The target was a bacterial mRNA interferase toxin of the RelE/StbE family, from a type II toxin-antitoxin system; the sequence used may be one domain of the protein. The site was a largely helical surface mixing hydrophobic and charged side chains, with some strand and loop at its margins. The binder was a 116-residue nanobody (VHH).

Target sequence: MKTRVSIAKKAEKSLNKIPKHILIQFDLWVEIIETDGLKSMQKVKGYRDHALKGERKGQRSSSLSKSWRVIYQLNEVTNQLTVEVLEVNHHEYKK

Starting nanobody: EVQLVESGGGLVQAGGSLRLFCAASGFSIKNALMAWLRQAPGKRREWVALIDSSNSTEYADSVKDRFTISRDNAKNTVSLQMNSLKPEDTAIYFCARITYRGGALWGQGTQVTVSS

A model of the two together, with the target as the first chain:
């Protein structure tokens, strides 16, 4: 079963405006998921992948850098796992 | 068919220089965001240098002032000049066309080995 990454409209708009080196990090994050699977990405310590709580329950976060995060959720239909990217945020200054 | 083919890798002594080349086919690099990345044994692939369609460049801190990315739109190639090489620069080097959708196009890579 191949894991696919989809990108919500809000996240697409953000990706057009983020620093270019963060866009490269995002592309690497996607490649690991689509090539090696979600669990392989989650094993990368630098991503600090974790489940979110409270208002974001059901969503997950991975770090692309010290200050940039990918917020995503998982959708599974008929043994197809989709990683849906909801947001790409500059986290340190927006909380 | 859209392809990137890297060349110019090899064995070089520490302190030496090497120039990598990336030939693009099936698309024009003129309007693309192009990058060099590398993957050392047991490490994740990491970005090294990028060049955008306006020839604006950025470099990872570990290679700043030693590496220079450039492109030749007429030949549809991207180059990486690597100077003052260190054993830590040993890696497979990849040329990439970067997209916002995570569907970057990668070449097969070229091995650079820096001996002490």

Residues are numbered sequentially along each chain, not by an antibody scheme. All structures and binding effects here were computed from modelled interfaces, and none was measured.

At the start, the binder's framework residues Leu37, Arg45, Trp47 and Trp106 covered target His21, Ile24, Leu28 and Glu31. Binder Leu33 in CDR1 and Leu50 and Asp52 in CDR2 gathered around target Lys20, while CDR3 ran across target Leu23 and Asp27 toward Glu12. Each step made substitutions in the best design so far, called the reference, and was compared with it.

Predicted binding to the target improved after R101K+G103R. In CDR3, Arg101 had formed a salt bridge with target Glu12, whereas Lys101 only grazed target Ile7. Gly103 had brushed target Asp27, and Arg103 reached out to form a salt bridge with target Glu34 and a hydrogen bond to the backbone of target Val5. The long cationic side chain at 103 was a plausible source of the gain, but neither substitution was tried alone. The pair became the reference.

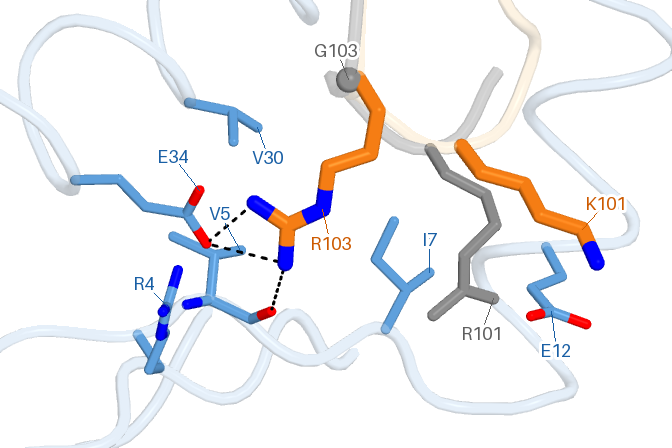
R101K+G103R near target Val5, Ile7, Glu12 and Glu34, with old side chains gray, new ones orange and target residues blue. The close-ups each come from a single predicted structure, whose polar contacts are dashed; the text follows the consensus of the predictions, so the two can differ.

G102Y, when placed in the reference, seemed inconsequential for predicted binding. Gly102 in CDR3 had made a backbone hydrogen bond to target Asp27, and the tyrosine found no lasting partner. Binder Tyr100, however, gained packing against target Glu12 and Leu15 and a hydrogen bond to Asn16. Loss and gain may have cancelled, and the reference stayed.

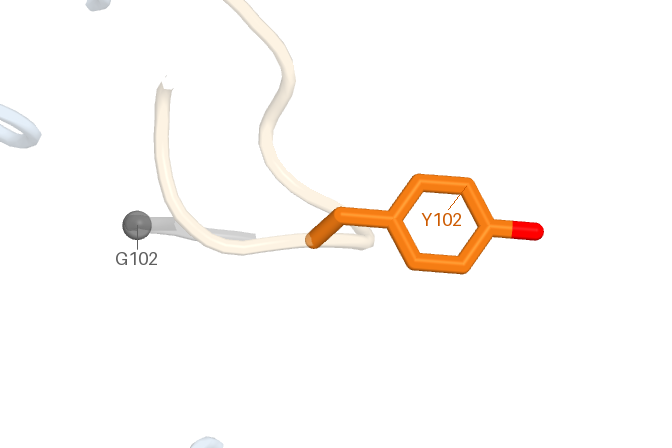
G102Y, with the old binder laid onto the new pose and no target residue near enough to draw.

Following D52S+Y100R, the binder was predicted to bind more weakly. Ser52 in CDR2 still lay against target Lys20 but could not replace the aspartate's salt bridge. Arg100 in CDR3 kept the tyrosine's packing on target Asn16 and Leu23 and added a hydrogen bond to the backbone of Leu15. Losing the charge pair or the aromatic ring could each have been costly, and the step did not separate them. Both substitutions were dropped.

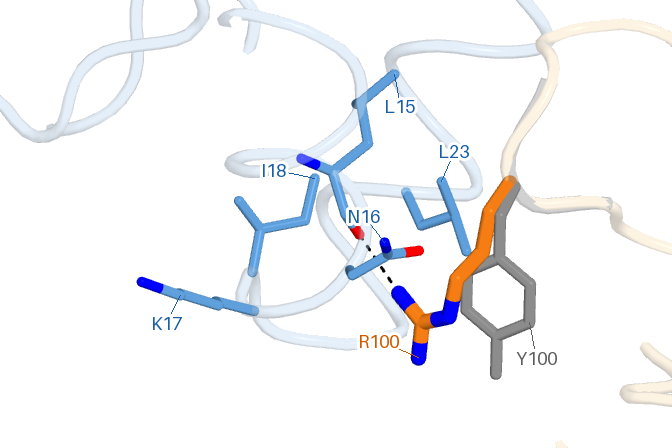
Y100R among target Leu15, Asn16, Lys17, Ile18 and Leu23.

For L33E, the prediction was worse binding. Leu33 in CDR1 had packed against target Lys20, and the glutamate formed a salt bridge with it instead. Elsewhere, binder Ile98 lost target Leu23, Tyr100 gained contacts with target Lys20 and Asp27, and Arg44 met target Tyr47. A lysine has a hydrocarbon stem as well as a charged tip, and with binder Asp52 already serving the tip, nonpolar cover may have been worth more than another acid. Leu33 stayed.

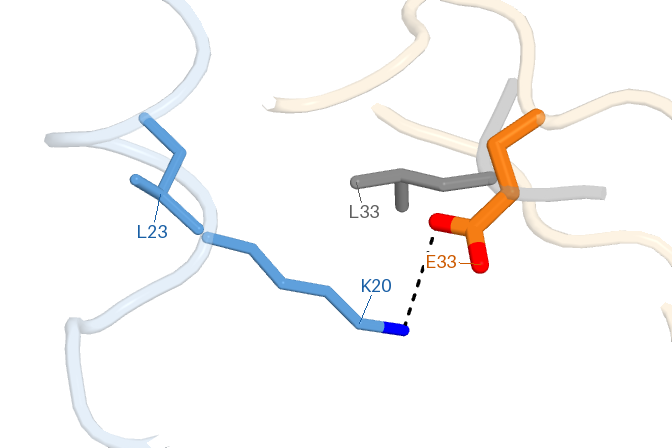
L33E beside target Lys20 and Leu23.

E58H+Y100S rendered the binder far less potent at binding the target in the model. Glu58 in CDR2 had been in slight contact with target Lys20 and His21, and Tyr100 had rested on target Asn16 and Leu23. The variant could not be placed reliably on the target, so its contacts were unknown. Removing an acid near a lysine and stripping away a packed ring were both possible causes. The pair was discarded.

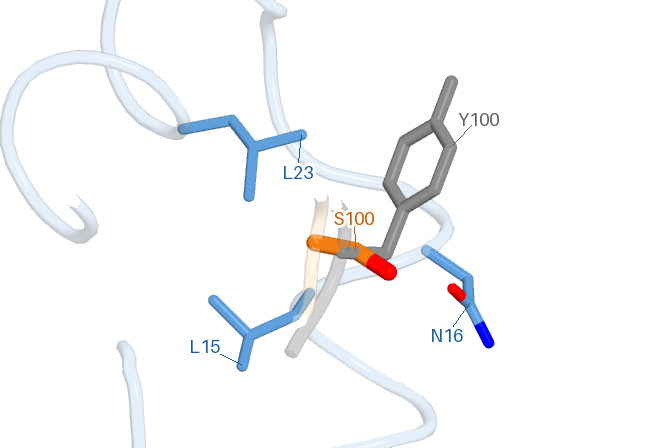
Y100S with target Leu15, Asn16 and Leu23.

The modelled complex with the binder bearing R103K was about as tight as that of the reference. Lysine preserved the salt bridge with target Glu34 but lost the arginine's hydrogen bond to the backbone of target Val5. This suggested that the hydrogen bond was dispensable while a positive charge still reached Glu34. Arg103 was retained.

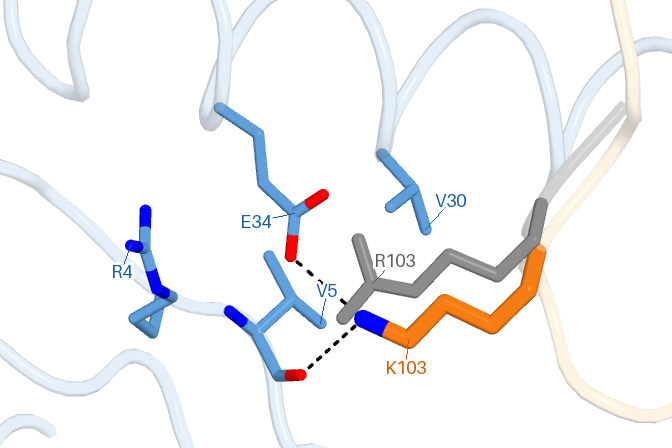
R103K near target Arg4, Val5, Val30 and Glu34.

Predicted binding was reduced after E58S. The glutamate had only skimmed target Lys20 and His21, and the shorter, neutral serine had no consistent contact at all. Charges attract over a distance, so an acid near Lys20 may have contributed more than its light touch implied. The reference kept Glu58.

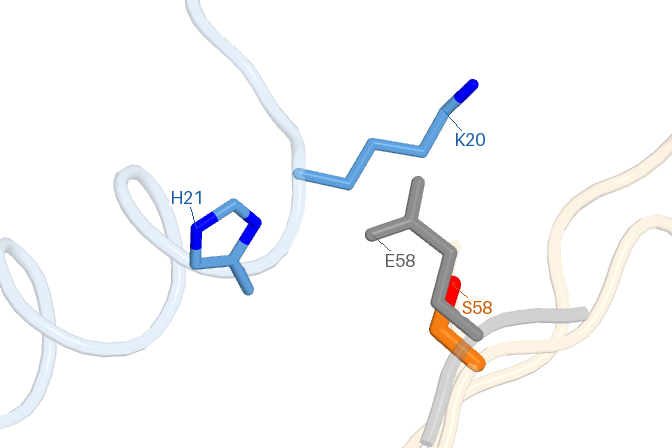
E58S opposite target Lys20 and His21.

G102V appeared to make no difference to predicted binding. Valine gave up the glycine's backbone hydrogen bond to target Asp27 and packed against Val5 and Ile7 on the target's strand, while binder Tyr100 picked up target Leu15. The hydrophobic contacts suited that patch but apparently only offset what was lost. The substitution was not kept.

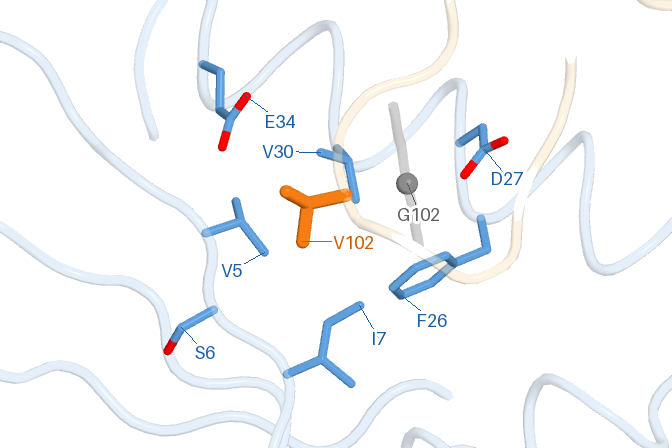
G102V among target Val5, Ile7, Phe26, Asp27 and Val30.

With L50N+R103W, the binder was expected to bind much more weakly. Leu50 in CDR2 had packed against target Lys20, His21 and Ile24, and Arg103 had linked to target Val5 and Glu34. No trustworthy pose emerged for the variant. Asparagine would have put a polar amide into a largely nonpolar contact, and tryptophan could not form a salt bridge, but their shares of the loss were unresolved. Neither was carried forward.

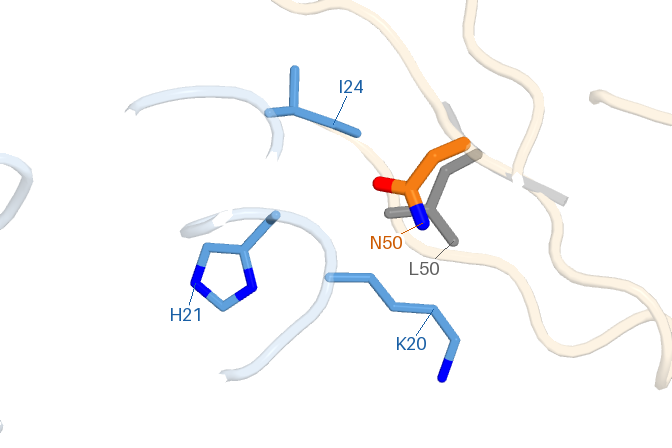
L50N facing target Lys20, His21 and Ile24.

The computed result for A104Y was poorer binding. Ala104 in CDR3 had sat against target Asp27, whereas the tyrosine lay against target Glu31, and binder Tyr100 gained target Leu15. The ring may have been too large for the spot beside Asp27 that a methyl group had filled, and its new contact did not appear to compensate. Ala104 remained.

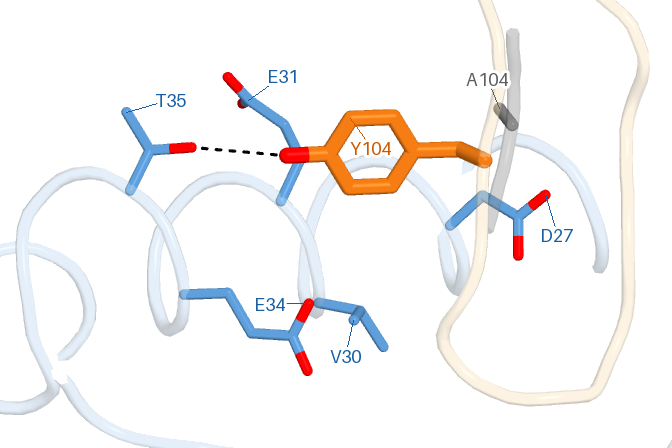
A104Y alongside target Asp27, Val30, Glu31 and Glu34.

E58M lowered the binder's predicted potency at binding the target. Methionine packed against target His21, a firmer contact than the glutamate had made with either His21 or Lys20. Since a small polar residue and a long nonpolar one had now both fallen short here, the negative charge was the likeliest thing missing. The reference was unchanged.

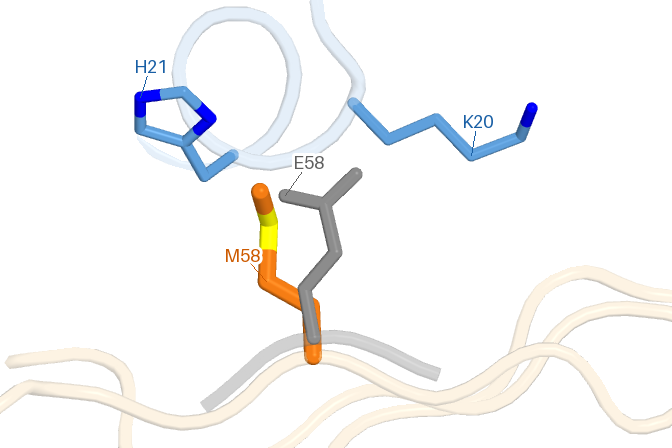
E58M next to target Lys20 and His21.

The complex formed with I98S was predicted to be no tighter or looser than the reference complex. Ile98 in CDR3 had packed against target Leu23 and Ile24, and serine instead hydrogen-bonded to target Asp27. Binder Ala35 came against target Ile24, while binder Leu37 lost target Leu28 and Thr99 lost its backbone bond to Asp27. Lying between hydrophobic and acidic target residues, position 98 seemed able to use either. Ile98 was left in place.

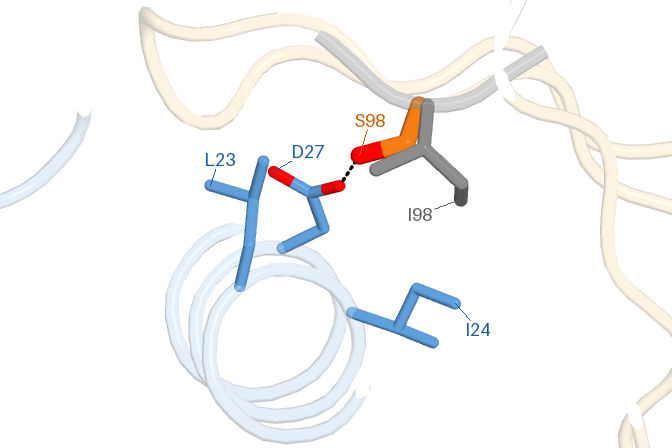
I98S near target Leu23, Ile24 and Asp27.

Modelled binding fell sharply after D52W. Asp52 had both packed against target Lys20 and formed a salt bridge with it, and the tryptophan variant had no dependable placement on the target. As a single substitution, this showed that position 52 was sensitive, although lost charge and added bulk could both have contributed. Asp52 was kept.

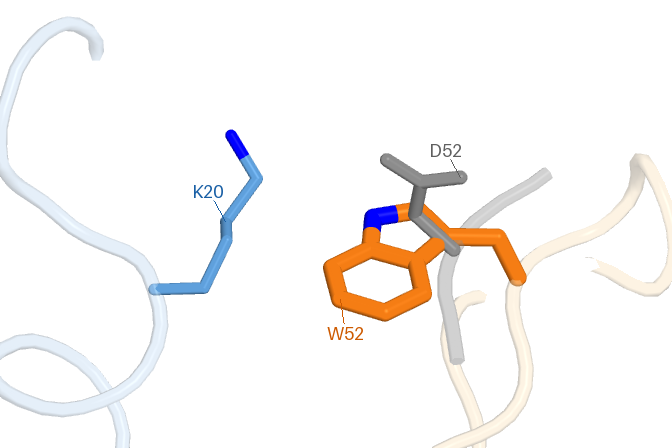
D52W with target Lys20.

In the prediction, S56D seemed to have no bearing on binding. Neither serine nor aspartate at this CDR2 position held a contact with the target. The extra negative charge was presumably too far from target Lys20 to help, and it was not adopted.

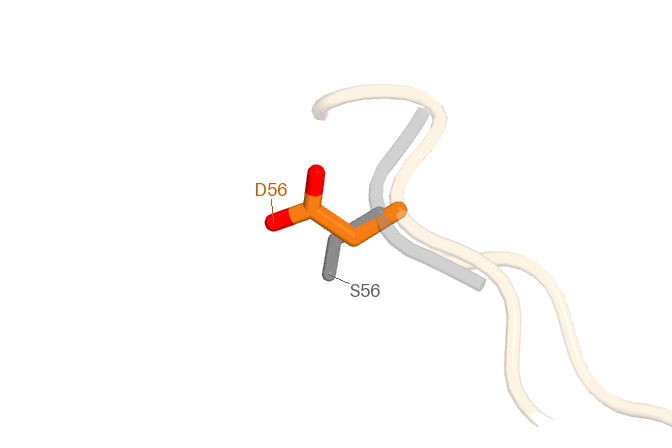
S56D, with no target residue close enough to be drawn.

Following T99S, the binder was predicted to bind more strongly. Both residues at this CDR3 position hydrogen-bonded to target Asp27 through the backbone, so the contacts did not explain the gain. Removing threonine's branching methyl group may have let the loop settle more easily. This design became the reference.

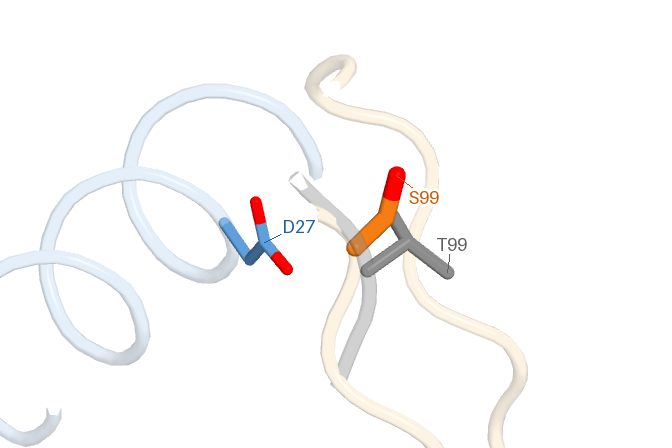
T99S beside target Asp27.

The prediction for E58P+I98E was far worse binding. Pro58 lost the glutamate's light contact with target Lys20 and His21. Glu98 still packed against target Leu23 and Ile24, but brought its negative charge close to target Asp27. Binder Leu37, Leu50 and Ser99 lost their contacts with target Leu28, Ile24 and Asp27 respectively, while binder Ala35, Arg44 and Trp47 made new ones. Repulsion at 98 probably added to the cost of removing Glu58, though Glu98 was never tried alone. The pair was set aside.

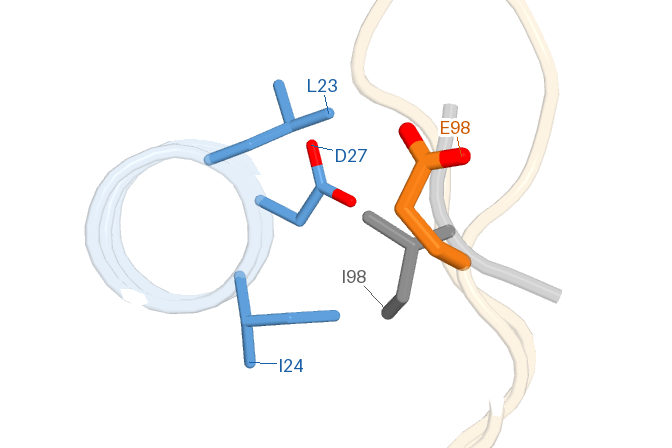
I98E against target Leu23, Ile24 and Asp27.

N55D left the binder neither more nor less potent at binding the target in the model. Like its CDR2 neighbour at 56, position 55 had no persistent target contact before or after. An acid in this loop apparently needed a partner within reach to be useful. Asn55 stayed.

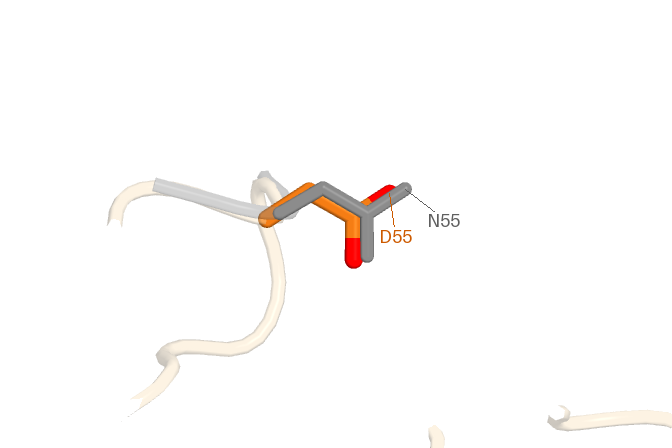
N55D, with no target residue within drawing distance.

The complex with the binder bearing G102E was predicted to be tighter than that of the reference. In the Ser99 background, Gly102 had lightly touched target Ile7, Phe26, Asp27 and Val30. The glutamate held no target contact itself, but binder Tyr100 gained packing against target Glu12 and Leu15 and a hydrogen bond to Asn16. The benefit may have come indirectly, through the shape of CDR3. However, G102Y had brought the same Tyr100 contacts without a gain in the Thr99 background, so they were not a full explanation. G102E was carried into the reference.

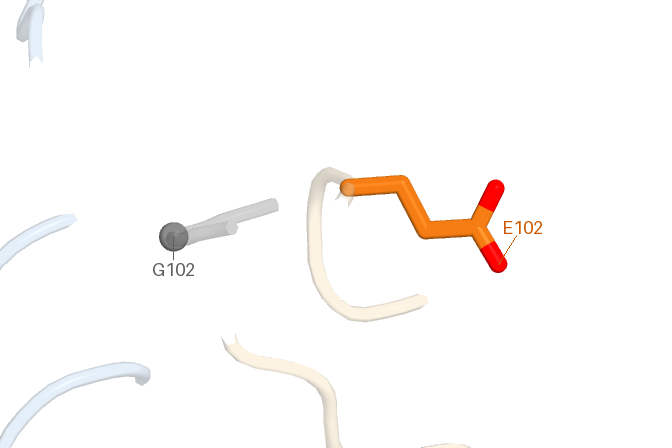
G102E, with the old binder superimposed on the new pose and no target residue close enough to show.

Predicted binding was greatly reduced after S99L. The backbone hydrogen bond to target Asp27 survived, and binder Ala35 gained target Ile24, but framework Trp106 lost its hydrogen bond to target Glu31. Those changes seemed small for so large a loss. With serine favored over both threonine and leucine, position 99 probably had little room for bulk. Ser99 was retained.

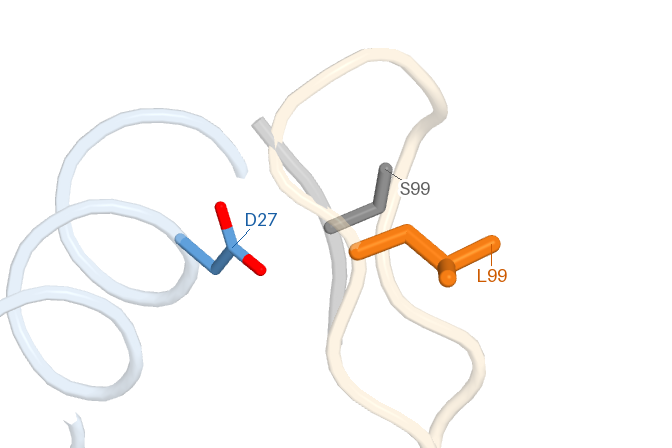
S99L next to target Asp27.

The best design overall carried T99S+R101K+G102E+G103R, all in CDR3. It was predicted to bind far better than the starting nanobody, with moderate confidence in the modelled interface.

Final nanobody: EVQLVESGGGLVQAGGSLRLFCAASGFSIKNALMAWLRQAPGKRREWVALIDSSNSTEYADSVKDRFTISRDNAKNTVSLQMNSLKPEDTAIYFCARISYKERALWGQGTQVTVSS

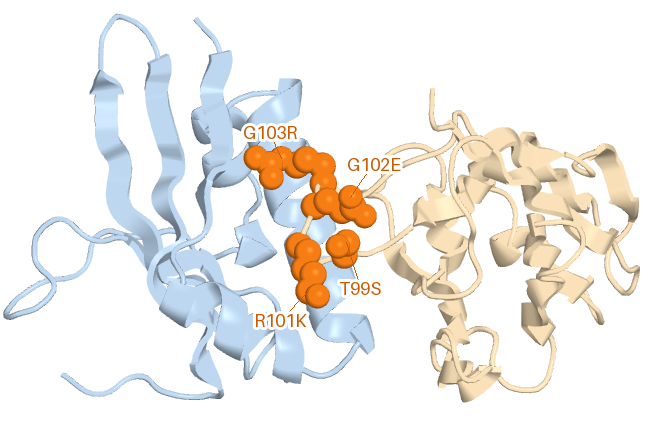
The whole final complex, with the target pale blue, the binder pale orange and the side chains that differ from the start as orange spheres.

Taken together, the predictions favored a hydrophobic centre with well-placed charges around it. Binder Leu37, Trp47, Leu50, Ile98 and Trp106 covered the target's Leu23, Ile24 and Leu28; of these, only 98 was varied alone, and it tolerated serine. Around target Lys20, the preferred arrangement was nonpolar Leu33, a salt bridge from Asp52 and a nearby acid at 58. In CDR3, the predictions favored a small serine at 99 and alanine at 104 beside target Asp27, and arginine or lysine at 103 facing target Glu34. Tyr100 spanned target Glu12, Leu15, Asn16 and Leu23, although it was only ever replaced alongside another substitution. Glutamate was favored at 102 despite having no target partner.

The predictions argued against bulky side chains at binder positions 52, 99 and 104, against removing the acid at 58 or adding one at 33, and, less certainly, against an acid at 98 next to target Asp27. Extra acids at binder positions 55 and 56, away from the target, brought no predicted benefit.